Nanobody mutations against a glycosyl hydrolase family 36 protein

The target is a glycosyl hydrolase family 36 C-terminal domain-containing protein, possibly just one domain of it: MMGTLGIGSNLNEWSDEWIEQSGEFIGQYKGIRHLVQFGRQFRLTALRHKGVTAVQYSNTEGSDHVLFAFLHSQKLGEPLPRLRLAGLQADKSYLIEELGLSVSGRALMNIGVELPLRGDFDSLVYRIREQV

Its site spans helices, strands and loops, mixing hydrophobic and charged side chains. The binder is a nanobody that starts as: QVQLQESGGGLVQAGGSLRLSCAASGRSVSNLEVGWYRQAPGKERELVATIFVNGNTKYADSVRGRFTIARDNAKNTVYLQMNSLNPEDTAVYYCNARDLRPETLSFESYWGQGTQVTVSS

Predicted structure:
Amino acid sequence: MMGTLGIGSNLNEWSDEWIEQSGEFIGQYKGIRHLVQFGRQFRLTALRHKGVTAVQYSNTEGSDHVLFAFLHSQKLGEPLPRLRLAGLQADKSYLIEELGLSVSGRALMNIGVELPLRGDFDSLVYRIREQV
Amino acid sequence: QVQLQESGGGLVQAGGSLRLSCAASGRSVSNLEVGWYRQAPGKERELVATIFVNGNTKYADSVRGRFTIARDNAKNTVYLQMNSLNPEDTAVYYCNARDLRPETLSFESYWGQGTQVTVSS
Repeated sequence: MMGTLGIGSNLNEWSDEWIEQSGEFIGQYKGIRHLVQFGRQFRLTALRHKGVTAVQYSNTEGSDHVLFAFLHSQKLGEPLPRLRLAGLQADKSYLIEELGLSVSGRALMNIGVELPLRGDFDSLVYRIREQV
Repeated sequence: QVQLQESGGGLVQAGGSLRLSCAASGRSVSNLEVGWYRQAPGKERELVATIFVNGNTKYADSVRGRFTIARDNAKNTVYLQMNSLNPEDTAVYYCNARDLRPETLSFESYWGQGTQVTVSS
């Protein structure tokens, strides 16, 4: 299990290592490997939360994205971290596959979405795809 | 509002199996992210398994390969099948549902009251 992660200059390596070491992401990694290896990287900051590390990878067209988020620490009763995405097109609609949620790029970039992370060292991977 | 009722806990011998149920009302489970958590005496509550709205699942390393989370939309119920139980699995198991509110992009969270699982050696 991935217990301690390097932050900052090792973020790309952290994301690859985290994915490869987690059995629950093996199938998902094969479908997103191209975004991680060749896509644009955005380091994201959670609103009003300091215990979350998040990185987004996007294809050049801004139509296919993957979000990795990791919760380092959470105090009991703290609200869920909220994360604004980057590199989306404001007037396009996107599906967050794991949530079954269709939402505009404008909302994802300006309002952001709460991440249902709970407990220390919890993590998630979301696939965000443009809908026609 | 969403209400959750757990059932299926009890005493079982090591190596045995149990199936926990989380029956929901007030909202279809097909629209909820549902998770099972557990808390052993003196330990922090930990995530055991999650089923997402799209049907994807996530498991804690300690239960991977032994536990299976599944959703039955017709019964509005989420199950946790627990196989190959060992004494370290002894805990109160809690069902949690998260309902995403599209207008705020925020989750509302609901908890069941818990069901005891005890695994004897």

All structures and outcomes here are computed, and none comes from a binding measurement. Numbering is sequential along each chain, not by an antibody scheme. Every mutation is in the binder, and each mutant is built on and compared with the reference, the best design so far.

1. What follows from p.Val53Leu and p.Leu105Gly? Val53 in CDR2 touches target Leu99, while Leu105 in CDR3 rests against target Val103, Ala107, Ile111 and Val113. The mutant scores far below the reference and cannot be placed reliably. Glycine probably leaves that hydrophobic patch uncovered, though either mutation could contribute.

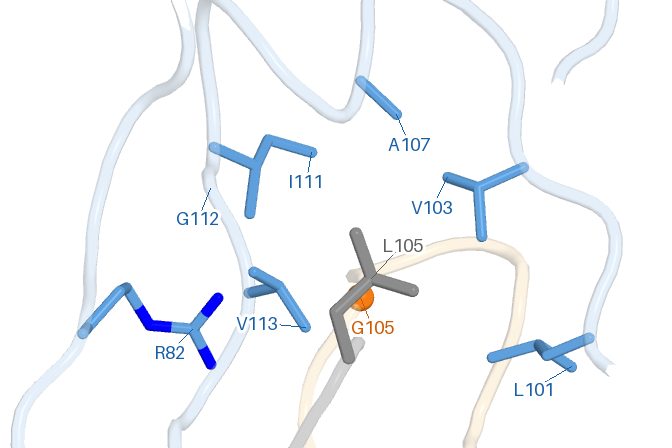
The p.Leu105Gly site, with the old side chain gray, the new residue orange, and target residues including Val103, Ile111 and Val113 blue. Only one of the repeated predictions is pictured each time, with dashes for its possible hydrogen bonds; only those that persist from model to model count as bonds in the text.

2. How do p.Glu33Leu, p.Val53Glu and p.Lys58His fare? Glu33 touches target Pro116, Val53 shares a backbone hydrogen bond with target Glu98, and Lys58 forms a salt bridge with target Asp122. A weaker binder is expected, with no dependable pose. Making CDR2 more negative may suit these acidic neighbours poorly.

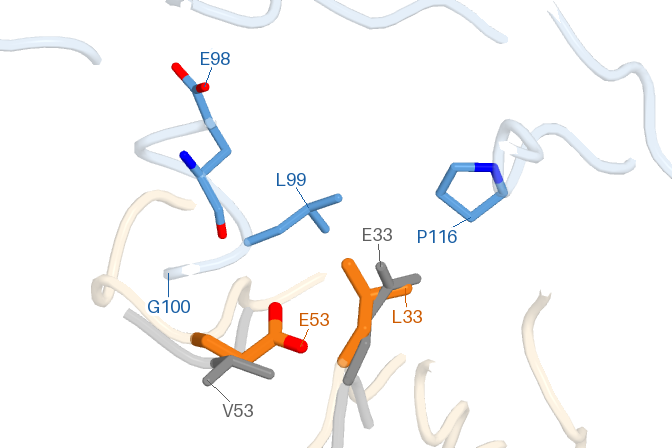
Mutations p.Val53Glu and p.Glu33Leu with target Glu98, Leu99 and Pro116.

3. What about p.Val53Lys with p.Pro102Leu? Val53 lies on target Leu99, and Pro102 grazes target Leu101. This pair scores below the reference, and its placement is uncertain. Lysine may fit poorly against leucine, or CDR3 may miss proline's stiffness.

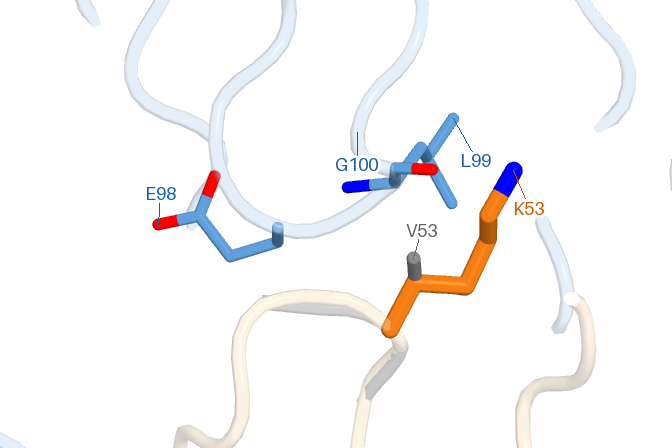
Mutation p.Val53Lys, overlaid on the earlier pose, near target Glu98 and Leu99.

4. What happens with p.Pro102Ile and p.Leu105Gln? Pro102 skims target Leu101, while Leu105 covers the hydrophobic patch. The mutant is expected to be a much weaker binder. No clear pose emerges, but burying a polar amide in that patch would plausibly be costly.

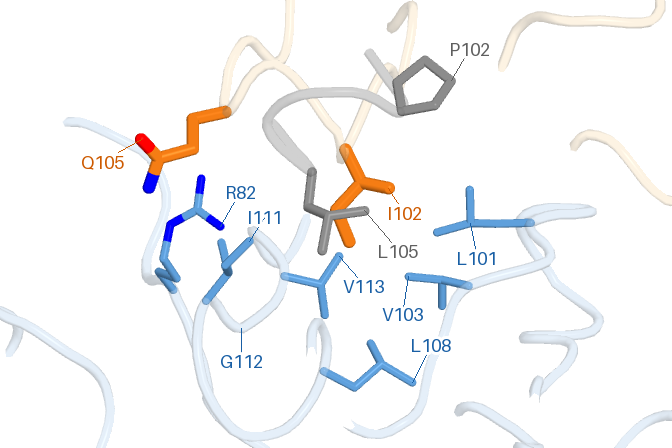
Mutations p.Leu105Gln and p.Pro102Ile, overlaid on the earlier pose, near target Leu101, Val103 and Ile111.

5. Do p.Asn56Arg and p.Ser109Leu matter? Asn56 brushes target Gln28 and Glu98, as Ser109 does target Arg118. The mutant scores about level with the reference, which stays. Neither new side chain engages the target firmly, which may explain the indifference, although binder Arg64 loses its salt bridge to target Glu24.

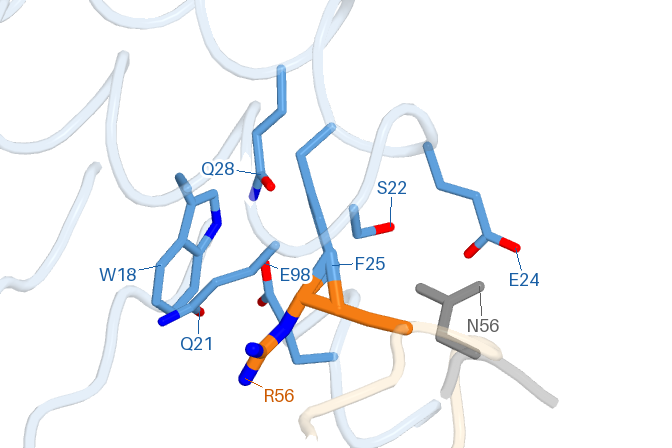
Mutation p.Asn56Arg with target Glu24, Phe25 and Gln28.

6. What comes of p.Thr104Pro and p.Leu105Met? Both original residues hydrogen-bond to target Arg82 through their backbones. The result scores below the reference, without a trustworthy pose. Proline may distort the loop, or methionine may fit the patch less snugly than leucine.

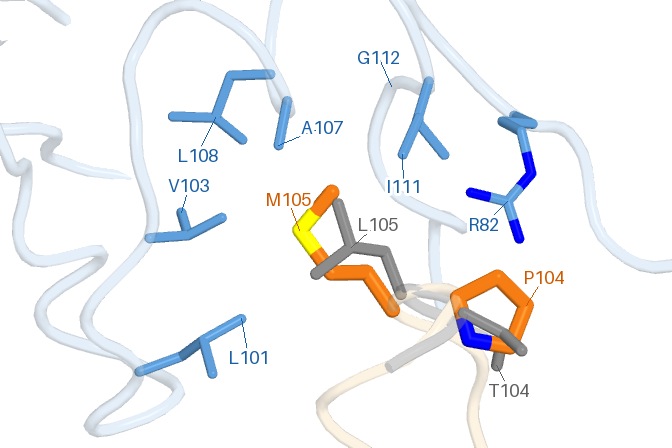
Mutations p.Leu105Met and p.Thr104Pro with target Arg82, Val103 and Ile111.

7. How does the site take p.Asn54Lys and p.Phe107Arg? Asn54 contacts target Glu97 and Glu98, and Phe107 lies against target Leu80, Leu99, Glu114 and Pro116. A much weaker binder is expected, and its position is unresolved. A charge among the largely nonpolar neighbours of binder position 107 is one possible cause.

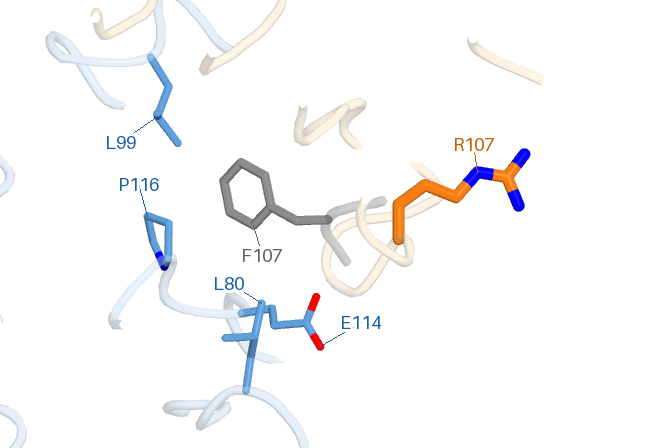
Mutation p.Phe107Arg with target Leu80, Leu99, Glu114 and Pro116.

8. What if p.Leu105Met comes with p.Ser106Ile? Leu105 occupies the patch, and Ser106 hydrogen-bonds to target Arg82. This mutant scores below the reference and has no reliable placement. Isoleucine lacks serine's hydroxyl, but methionine may share the blame.

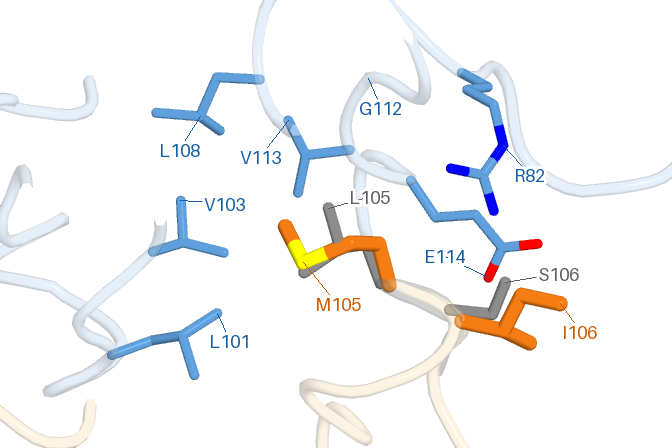
Mutations p.Leu105Met and p.Ser106Ile with target Arg82, Val113 and Glu114.

9. What do p.Tyr59Phe and p.Leu100Tyr do? The Tyr59 backbone hydrogen-bonds to target Glu24, and Leu100 touches target Leu99 and Leu101. The mutant is expected to be a much stronger binder and becomes the reference. Tyr100 keeps leucine's contacts, reaches target Val113 and hydrogen-bonds to the backbone of target Glu114, while Phe59 makes no lasting contact. A ring with a polar tip seems to suit this spot, although the mutations are not tested separately.

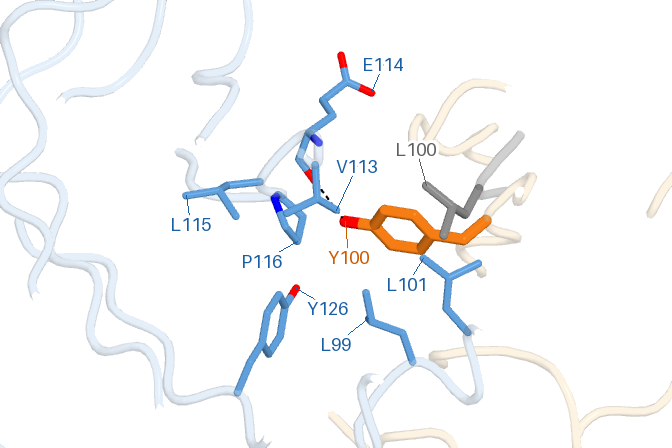
Mutation p.Leu100Tyr with target Leu99, Leu101, Val113 and Glu114.

10. Where do p.Phe52Leu, p.Arg98Ser and p.Leu105Val lead? Phe52 touches target Glu98, Arg98 meets target Pro116 near Arg118, and Leu105 spans the patch. The mutant scores far below the reference. Leu52 keeps its contact and Ser98 hydrogen-bonds to target Arg118, but Val105 retains only target Gly112 and Val113 as packing partners. Valine is probably too short.

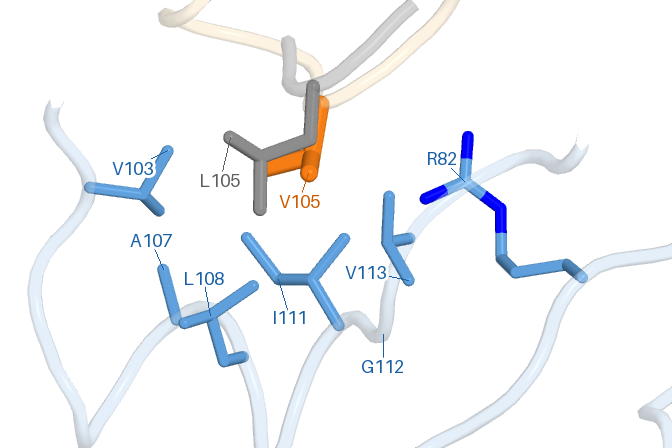
Mutation p.Leu105Val with target Val103, Ala107, Ile111 and Val113.

11. What is the effect of p.Tyr100Leu and p.Pro102Ala? Both old residues touch target Leu101, and Tyr100 bonds to the backbone of target Glu114. The mutant is expected to be a far weaker binder. That hydrogen bond disappears and Ala102 hardly reaches the target, so either loss could matter.

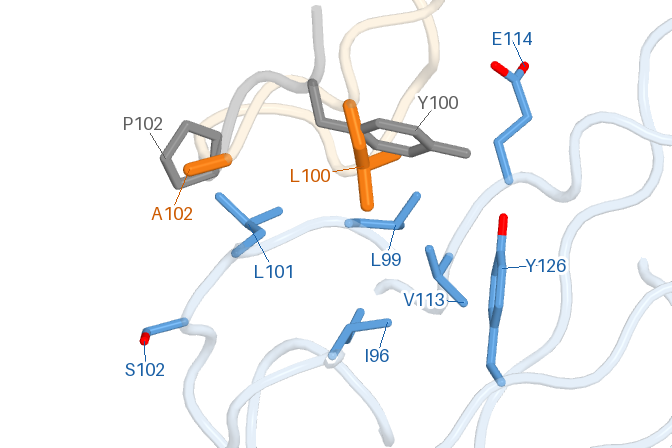
Mutations p.Tyr100Leu and p.Pro102Ala with target Leu99, Leu101 and Glu114.

12. How do p.Leu32Ile and p.Phe107Val compare? Leu32 in CDR1 has no stable target contact, while Phe107 touches target Leu80, Glu114 and Pro116. The mutant scores above the reference and replaces it. Val107 gives up only target Leu80, and binder Arg98 regains a hydrogen bond to the backbone of target Pro116. The smaller side chain may let CDR3 settle, or Ile32 may act indirectly.

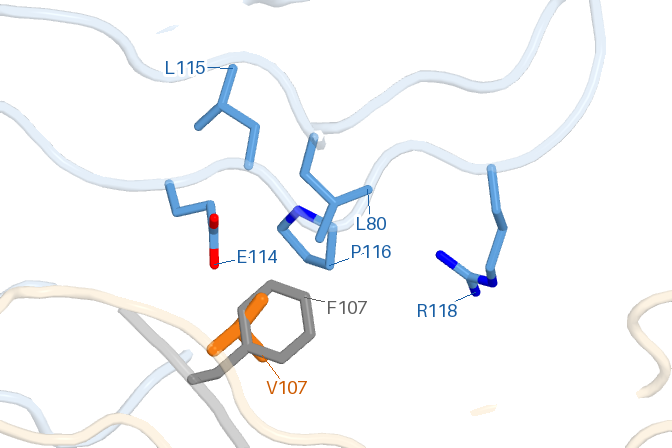
Mutation p.Phe107Val with target Leu80, Glu114 and Pro116.

13. What results from p.Phe52Tyr, p.Arg98Leu and p.Tyr100Asn? Phe52 touches target Glu98, while Arg98 and Tyr100 hydrogen-bond to the target backbone at Pro116 and Glu114. This combination scores far below the reference. The binder shifts, with Tyr52 bonding to target Asp122 and Val53 leaving target Glu98 and Leu99. Losing several backbone anchors together may be responsible.

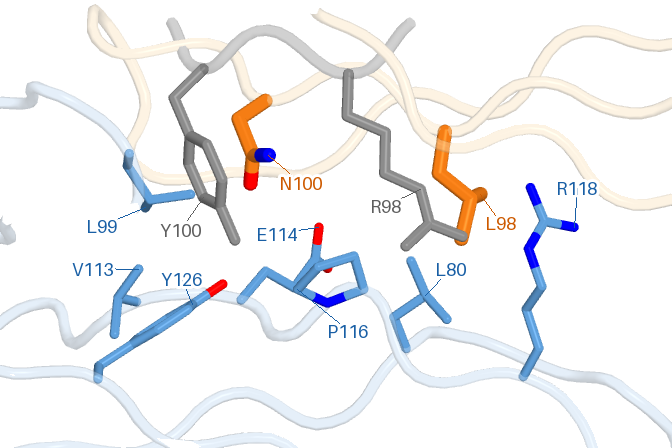
Mutations p.Tyr100Asn and p.Arg98Leu with target Leu99, Glu114, Pro116 and Arg118.

14. Do p.Phe59Tyr, p.Arg101Asn and p.Glu108Thr make a difference? None of the old residues touches the target consistently. A stronger binder is expected, and it becomes the reference. The restored Tyr59 only grazes target Glu24, and Asn101 and Thr108 form no lasting contacts, so the interface does not explain the gain.

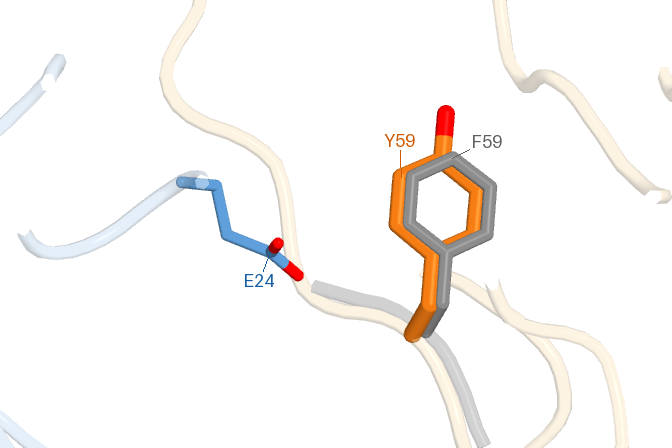
Mutation p.Phe59Tyr with target Glu24.

15. What about p.Phe52His and p.Ser106His? Phe52 leans on target Glu98, and Ser106 hydrogen-bonds to target Arg82. The pair scores far below the reference. His106 bonds to target Arg82 and Glu114, but the binder moves and its Val53 loses the backbone bond to target Glu98. The new bonds apparently cannot make up for displacing CDR2.

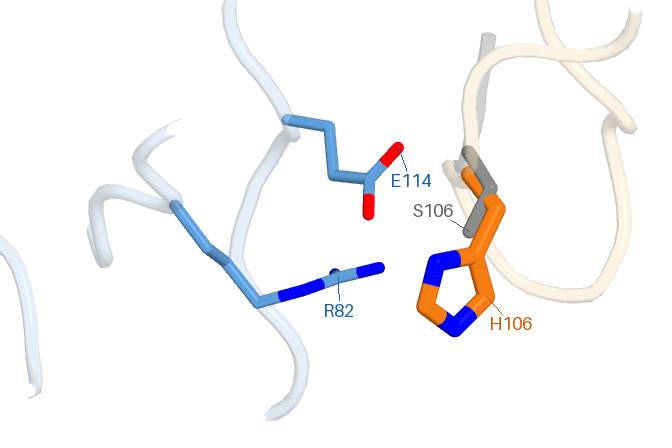
Mutation p.Ser106His with target Arg82 and Glu114.

16. How do p.Asn56Leu, p.Tyr100Asn and p.Ser109Asp fare? The old residues hydrogen-bond to target Tyr29, Glu114 and Arg118, respectively. Predicted binding is about unchanged, and the reference stays. Asn100 loses target Val113 and Glu114, while Leu56 rests on target Gln28 and Tyr29 and Asp109 forms a salt bridge with target Arg118. Gains and losses may cancel.

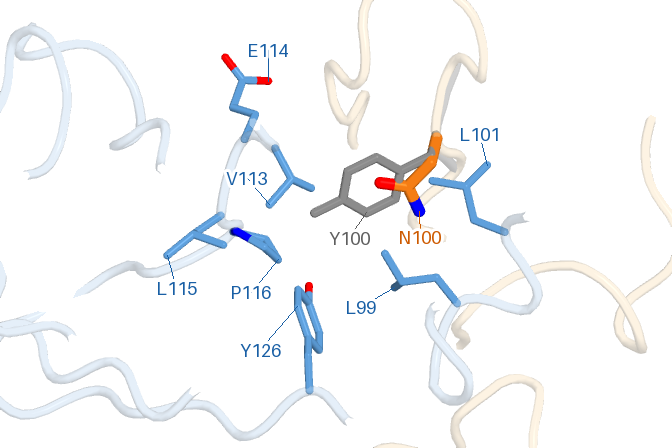
Mutation p.Tyr100Asn with target Leu99, Leu101, Val113 and Glu114.

17. What happens with p.Val53Met, p.Leu105Ser and p.Ser106Lys? Val53 touches target Leu99 and Gly100, Leu105 covers the patch, and Ser106 bonds to target Arg82. The mutant scores far below the reference, with its pose in doubt. Serine is probably too small and polar for the patch, and lysine may repel the arginine.

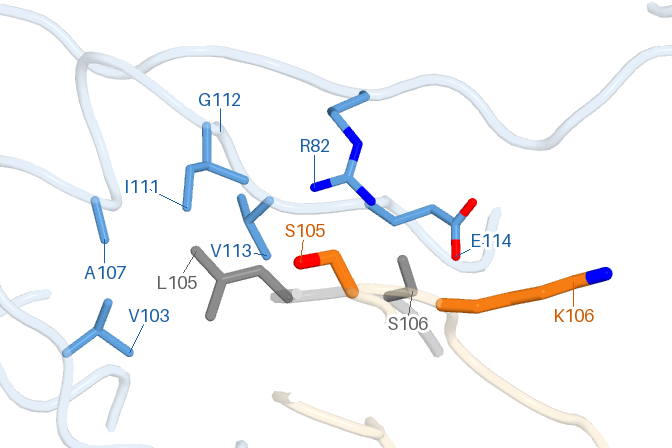
Mutations p.Leu105Ser and p.Ser106Lys, overlaid on the earlier pose, near target Arg82, Val103 and Ile111.

18. What do p.Asn56Tyr, p.Tyr100Ile and p.Val107Phe bring? Asn56 meets target Gln28 and Tyr29, Tyr100 spans target Leu99, Leu101, Val113 and Glu114, and Val107 touches target Glu114 and Pro116. The mutant scores about the same as the reference and is not kept. Ile100 holds only target Leu101, but Phe107 reaches target Leu99 and Tyr56 bonds to the backbone of target Gln28, perhaps compensating.

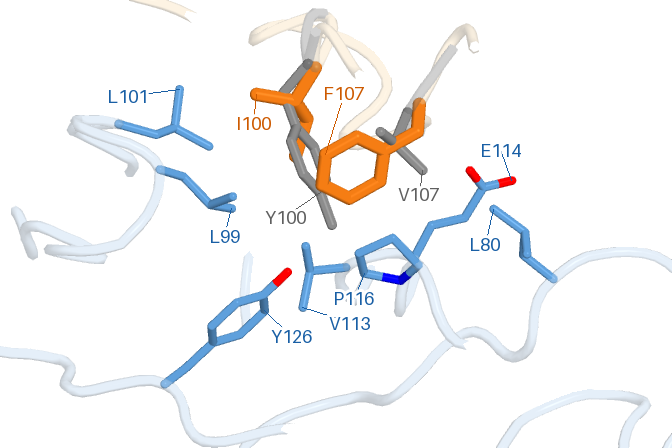
Mutations p.Tyr100Ile and p.Val107Phe with target Leu99, Leu101, Glu114 and Pro116.

The best design is mutant 14, expected to be a much stronger binder than the start. It carries p.Leu32Ile, p.Leu100Tyr, p.Arg101Asn, p.Phe107Val and p.Glu108Thr: QVQLQESGGGLVQAGGSLRLSCAASGRSVSNIEVGWYRQAPGKERELVATIFVNGNTKYADSVRGRFTIARDNAKNTVYLQMNSLNPEDTAVYYCNARDYNPETLSVTSYWGQGTQVTVSS

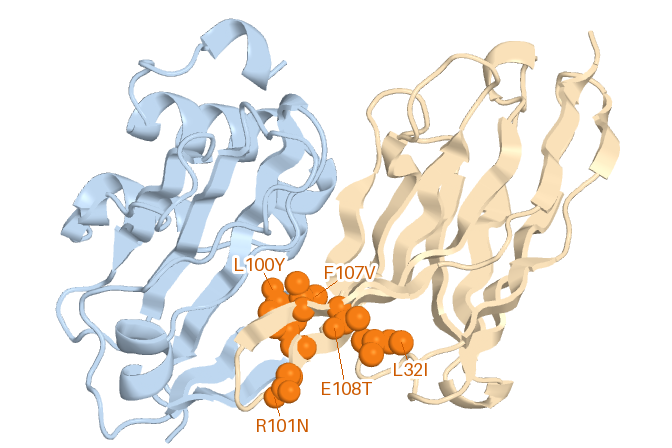
The final complex, with the target pale blue, the binder pale orange and side chains that differ from the start as orange spheres.

The predictions favor leucine at binder position 105, against target Val103, Ala107 and Ile111. Every mutant replacing it scores lower, though always alongside other mutations. At binder position 100 they favor tyrosine, which covers target Leu99 and Leu101 and bonds to the target backbone, but asparagine and isoleucine are tolerated in some combinations. Elsewhere in CDR3, they prefer a small serine at 106 beside target Arg82 and a nonpolar valine or phenylalanine at 107 against target Pro116.

In CDR2, they favor keeping Phe52, Val53 and Asn54 around target Glu98, and Lys58 opposite target Asp122, while position 56 accepts varied side chains. They argue against charge at binder positions 53 and 107, short or polar residues at 105, bulk at 106, and combinations that pull CDR2 off the target backbone.